A binder for the type II toxin-antitoxin system HicB family antitoxin from the Patescibacteria group has to cover a chemically mixed surface. Hydrophobic side chains on the target's strands and helices lie among acidic and basic ones, so the problem is to bury the greasy parts without leaving nearby charges short of water or a partner.

Target sequence: MKKINFKIPVTIFKEGNIFVAYTPALDLSTSGRTFAQVKKRFSEAVAIFFEEVERMGTADEALTNLGWQKVKQEWRPLTPIVHEIQEFQFST

The starting design was a 64-residue minibinder that met the target with two helices: QVLRVKSSTLTARFAQKTYRKLLKMLQDWLKEAKKSGDKKMEKEVEEGMKRFNKLFASMFKDLD

Folding the sequences together gives this model.
Amino acid sequence: MKKINFKIPVTIFKEGNIFVAYTPALDLSTSGRTFAQVKKRFSEAVAIFFEEVERMGTADEALTNLGWQKVKQEWRPLTPIVHEIQEFQFST
Amino acid sequence: QVLRVKSSTLTARFAQKTYRKLLKMLQDWLKEAKKSGDKKMEKEVEEGMKRFNKLFASMFKDLD
């Protein structure tokens, strides 16, 4: 892929001593021992995805399968409308 | 070789899912490259697979 700029939603959270980065835009997750490491590994995983998609010429199929839409010749990922904490109760 | 993480944490399950998806994608593309006879493409996909495996091996080591 030649240079493109895109923005995807990324959530970083911590489970125990491990940082986790996830994006629903690619359904892709990485982990790291530090905040810097997880961001670096996440960038590497995203780069591998797009480089291989470009190499094989399968971007349209791959992104469509991930819920992206092509609008005016530009690919747009699914964008979160809201992030919130919701409360649920169960009878046990 | 297919890497497996032993841990059952949410982090480990997410990492394993990402690994399987990307591995399948790369394996499918290697198959297409071999079928087409394009040796340059085949070599490039193999190099991509090496980068991919290195990244995930280090992640799985941290998780186990």

Every statement about binding here rests on assessing predicted structures, so both structures and outcomes were computed rather than measured.

## Step 1: T11I

The change T11I, early in the binder's first helix, was predicted to bind far worse than the starting design. Binder T11 had hydrogen bonded to target E15 through both backbone and side chain, and rested against target V20. The variant could not be placed reliably on the target. Isoleucine removes the hydroxyl and adds bulk, either of which could have been responsible. The starting design remained the parent sequence.

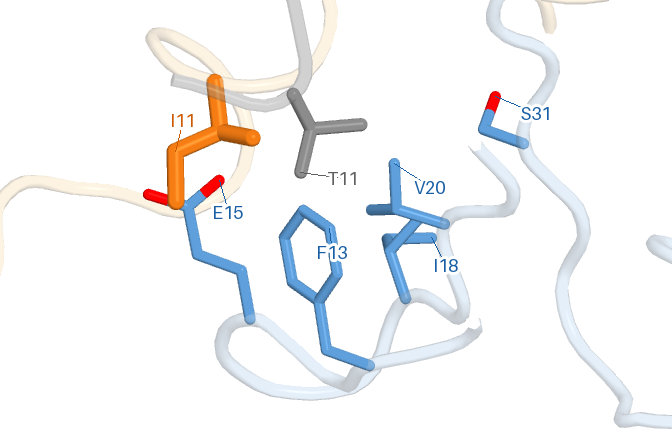
T11I laid onto the parent's pose, with the old side chain in gray, the new one in orange, and target F13, E15, I18, V20 and S31 in blue. Here and below, any dashes link polar atoms that lie close in one sampled model; the text goes by what most predictions agree on, which may be fewer bonds.

## Step 2: T11A

At the same position, T11A was predicted to boost binding. Alanine kept the backbone hydrogen bond to target E15 while giving up the side-chain bond and the contact with target V20, and binder L10 gained a contact with target F13. The hydroxyl was therefore dispensable, which suggests that isoleucine had been too large and that a small residue lets the helix settle against the strands. T11A was carried forward.

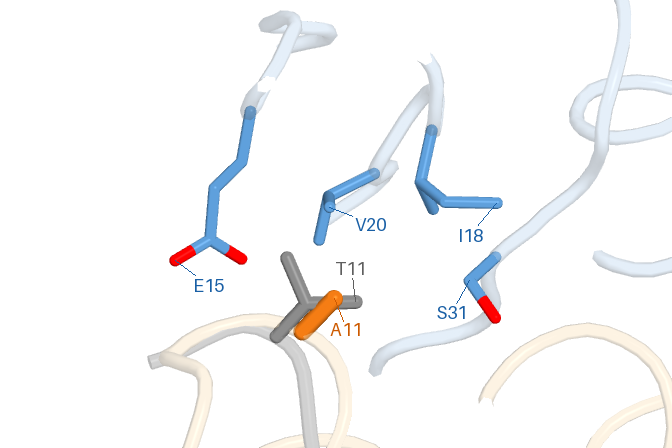
T11A beside target E15, I18, V20 and S31.

## Step 3: T9N

Predicted affinity was lower with T9N, in the loop leading into the binder's first helix. Threonine had leaned against target E15, whereas asparagine made a backbone hydrogen bond to it. These contacts do not readily explain the loss, and the parent sequence kept T9.

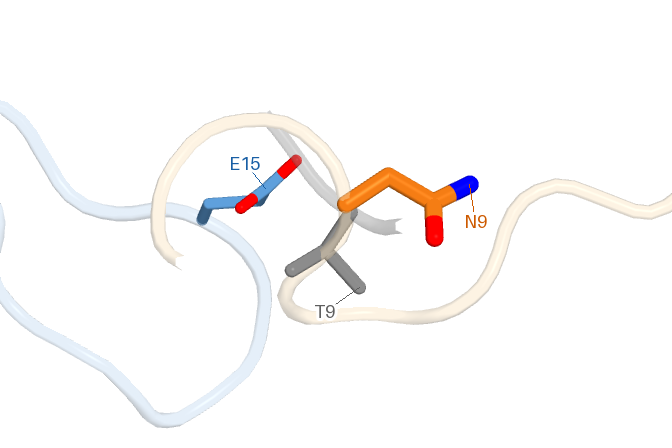
T9N next to target E15.

## Step 4: R51W and D62W

Together, R51W and D62W in the binder's second helix made the modelled interaction much weaker. In the parent sequence, R51 lay against target I48 and formed a salt bridge with target E51, while D62 paired with target R33 and R41. No dependable binding pose emerged for the variant. Trading complementary charges for bulky rings was a likely cause, though this step could not apportion the blame. Neither change was kept.

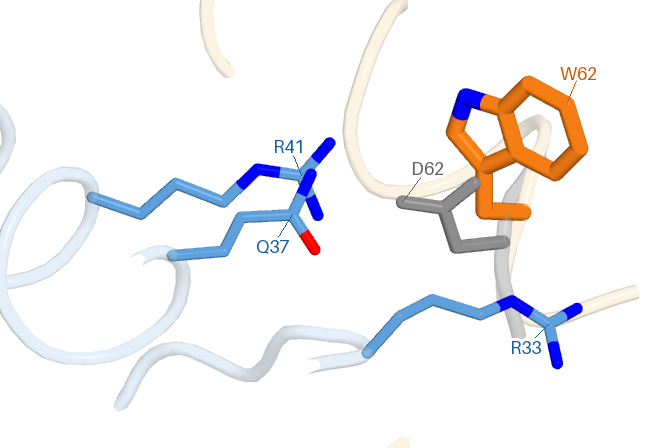
D62W, one of the paired changes, with target R33, Q37 and R41.

## Step 5: R51Y

On its own, R51Y was predicted to diminish binding sharply. The model no longer settled on a clear placement, so the tyrosine's contacts are unknown. A ring might replace arginine's packing against target I48, but it offers no positive charge to target E51, which points to the salt bridge as the important contribution. Binder R51 stayed.

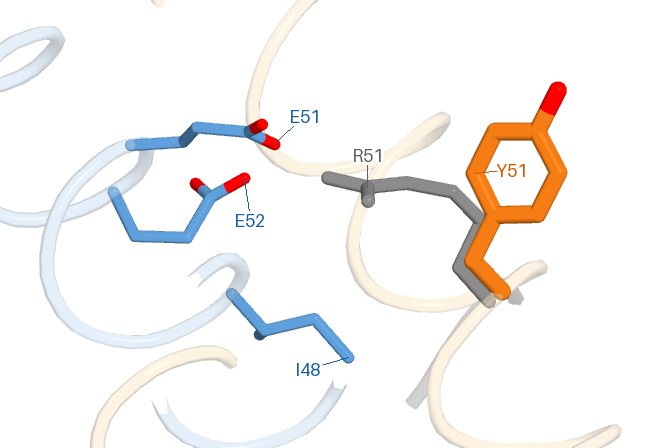
R51Y superimposed on the parent's pose, near target I48, E51 and E52.

## Step 6: T9Y and K21R

The variant combining T9Y in the loop with K21R in the first helix was predicted to bind worse. Like asparagine before it, binder Y9 exchanged packing against target E15 for a backbone hydrogen bond. Binder R21 preserved lysine's hydrogen bonds to the backbone of target L26 and D27 but lost the salt bridge with D27. Either change could account for the decline, and both were dropped.

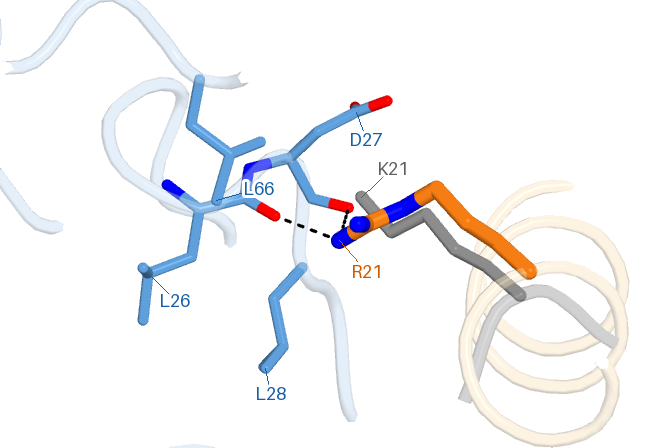
K21R among target L26, D27, L28 and L66.

## Step 7: D62W

With D62W alone, predicted affinity was far lower than for the parent sequence. Aspartate had formed salt bridges with target R33 and R41, and the tryptophan variant had no trustworthy pose. This change was thus damaging even with binder R51 intact, probably because the neighboring target arginines favor a compact, negatively charged partner. It was not kept.

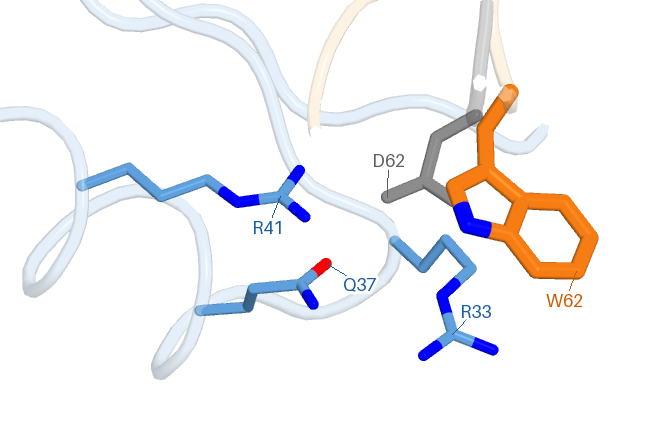
D62W as a single change, facing target R33, Q37 and R41.

## Step 8: L55V

The modelled interaction got weaker with L55V, in the binder's second helix. Leucine had spanned target R41, E44 and A45, but valine reached only E44. The shorter side chain presumably left part of the target helix uncovered, and valine is also less comfortable in a helix. The parent sequence retained L55.

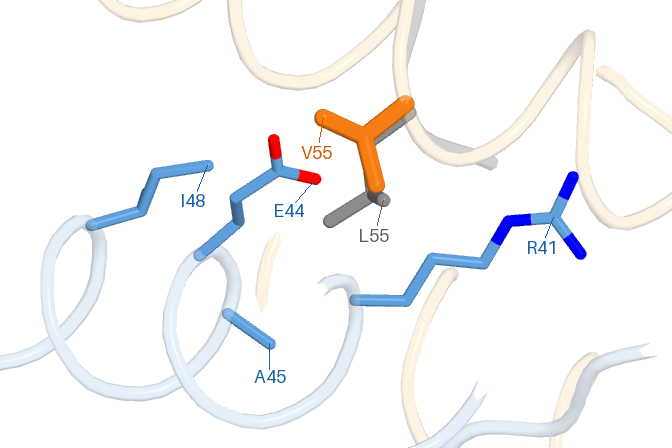
L55V against target R41, E44, A45 and I48.

## Step 9: F14M

In the first helix, F14M was predicted to bind better. Phenylalanine had touched target F13 and S29, and methionine held those contacts while extending to target V20 and Y22. A flexible, unbranched side chain seems to follow this strand surface more closely than a rigid ring. F14M joined T11A in the parent sequence.

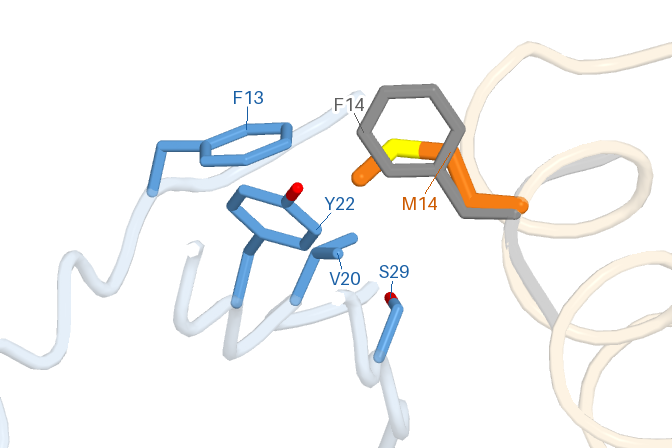
F14M with target F13, V20, Y22 and S29.

## Step 10: T9N and D62Q

Pairing T9N with D62Q lowered predicted affinity. This time binder N9 rested against target E15, much as threonine had. Binder Q62 still contacted target R33 and hydrogen bonded to target R41, but the salt bridges were gone. That fits a preference for negative charge at binder position 62, although T9N had already been unfavorable alone and might explain the result. Both changes were set aside.

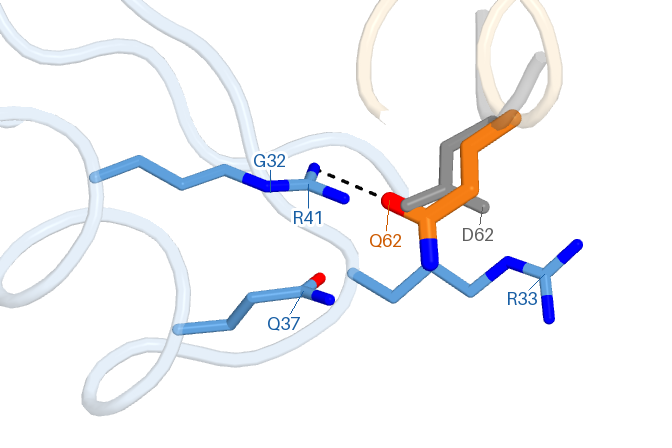
D62Q near target G32, R33, Q37 and R41.

## Step 11: A11K

A11K was predicted to bind far worse than the parent sequence. Alanine had made a backbone hydrogen bond to target E15, whereas the lysine variant could not be positioned with any certainty. Although lysine could in principle pair with that glutamate, the order of alanine, then threonine, then the larger isoleucine and lysine suggests that space is the limit here. Binder A11 remained.

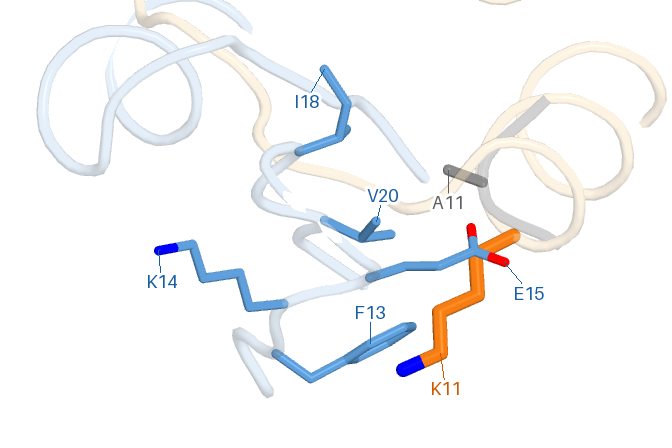
A11K overlaid on the parent's pose, with target F13, K14, E15, I18 and V20.

## Step 12: L10R

The change L10R, at the start of the first helix, was predicted to diminish binding. Arginine formed a salt bridge with target E15, but the backbone hydrogen bond that leucine had made to the same residue disappeared. A flexible charge pair may be a poor substitute for a main-chain bond that holds the end of the helix in place. The change was not carried forward.

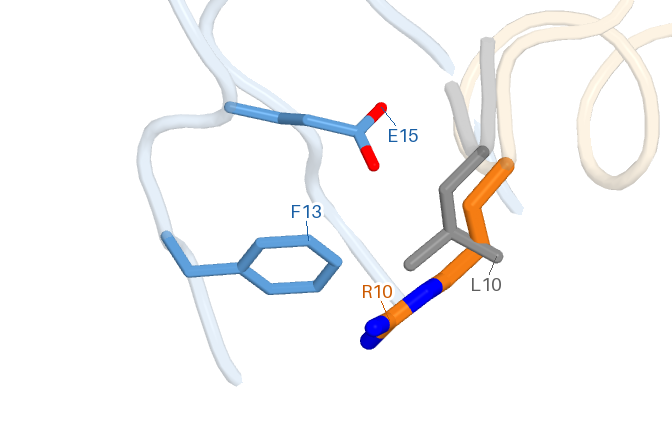
L10R beside target F13 and E15.

## Step 13: F52R and L55F

With F52R and L55F in the second helix, the modelled interaction became weaker. Locally, both gained contacts: binder R52 stayed against target I48 and added packing and a salt bridge with target E52, while binder F55 kept leucine's partners and also reached target I48. Elsewhere, binder W29 lost touch with target E52 and V53, and binder M41 with target R55. The new side chains may have displaced that end of the interface, but their effects were not separated. The parent sequence was unchanged.

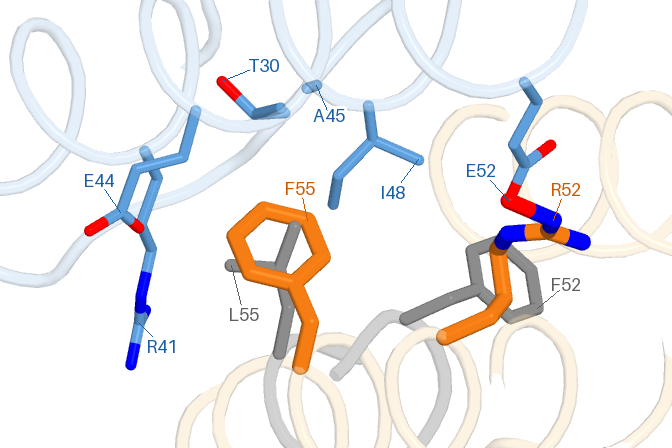
L55F and F52R with target T30, R41, E44, A45, I48 and E52.

## Step 14: R20D and W29S

Predicted affinity was much higher with R20D and W29S, both in the first helix. Binder position 20 had no consistent contact with the target before or after. Binder W29 had lain across target E52, V53 and M56, and the serine replacing it hydrogen bonded to E52 while still touching M56. Binder L22 gained contacts with target A45 and I48, and binder M25 with target E52. Meanwhile, packing was lost between binder M41 and target M56, and between binder E44 and target R55.

Removing the large ring may have let the first helix sit closer to the target. R20D could also have contributed through overall charge or the binder's own structure, so neither change can take the credit alone. Both entered the parent sequence.

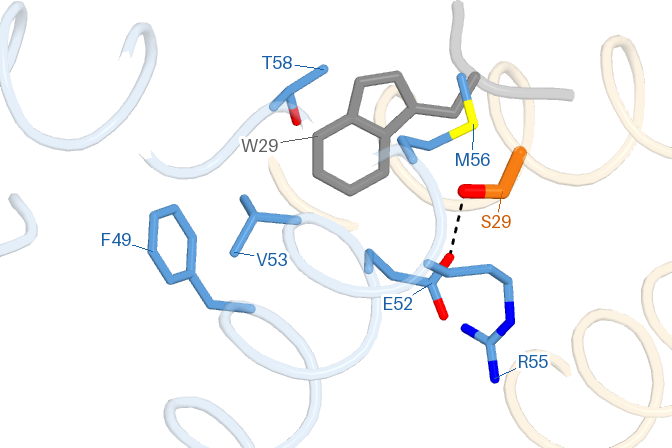
W29S on the binder, with target F49, E52, V53, R55, M56 and T58.

## Step 15: T9S and M59I

T9S in the loop and M59I in the second helix left predicted binding about the same. Serine, like threonine in this parent sequence, only grazed target E15. Isoleucine kept methionine's contacts with target T30 and R41 but not S31, and binder K21 regained a hydrogen bond to the backbone of target L26. The pair appeared to be tolerated but was not adopted.

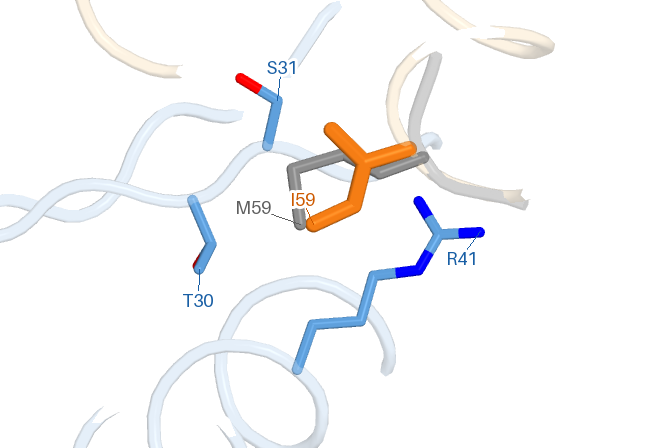
M59I next to target T30, S31 and R41.

## Step 16: D28L and S58W

The modelled interaction was essentially unchanged by D28L in the first helix and S58W in the second. Binder position 28 made only glancing contact with target M56 in either form. Binder S58 had hydrogen bonded to target R41, which tryptophan merely brushed. That bond may matter little, unless the changes offset each other. Neither was carried forward.

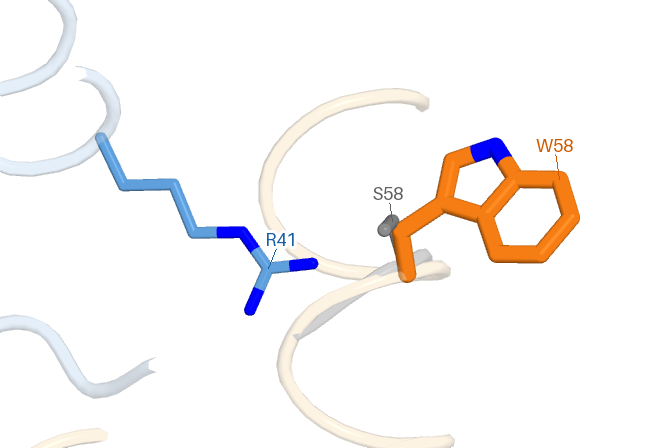
S58W beside target R41.

## What this target wants from a binder

The best design overall carried T11A, F14M, R20D and W29S, and was predicted to bind far better than the starting design, with a confidently modelled interface.

Its sequence: QVLRVKSSTLAARMAQKTYDKLLKMLQDSLKEAKKSGDKKMEKEVEEGMKRFNKLFASMFKDLD

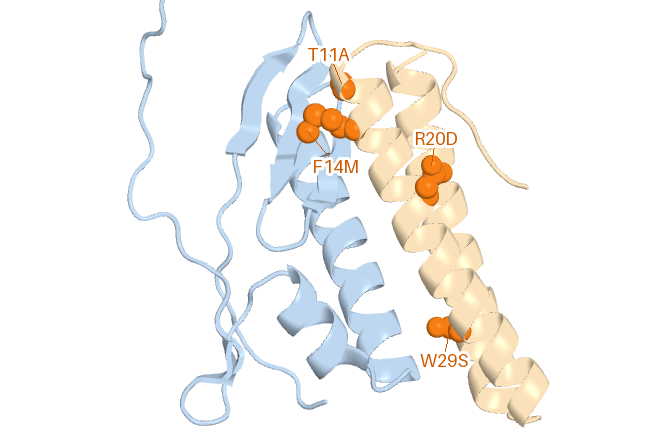
The whole final complex, with the target in pale blue, the binder in pale orange, and the side chains changed by T11A, F14M, R20D and W29S as orange spheres.

Along the target's strands, the predictions favored backbone hydrogen bonds from binder L10 and A11 to target E15, with a very small side chain at binder position 11 and a flexible hydrophobic one at 14. In the best model, binder K17 and K21 paired with target D27, binder T18 bonded to the backbone of target S29, and binder L22 and M25 covered the patch around target F49. Serine at binder position 29 was favored together with aspartate at 20.

On the binder's second helix, the predictions favored hydrophobic packing flanked by matched charges: arginine at 51 for target E51, leucine at 55 against target R41, E44 and A45, and aspartate at 62 for target R33 and R41. They weighed most heavily against large side chains at binder position 11 and aromatic replacements at 51 or 62, and also disfavored asparagine at 9, arginine at 10 and valine at 55. Variants that gained a salt bridge while losing a backbone bond or packing elsewhere were predicted to bind worse.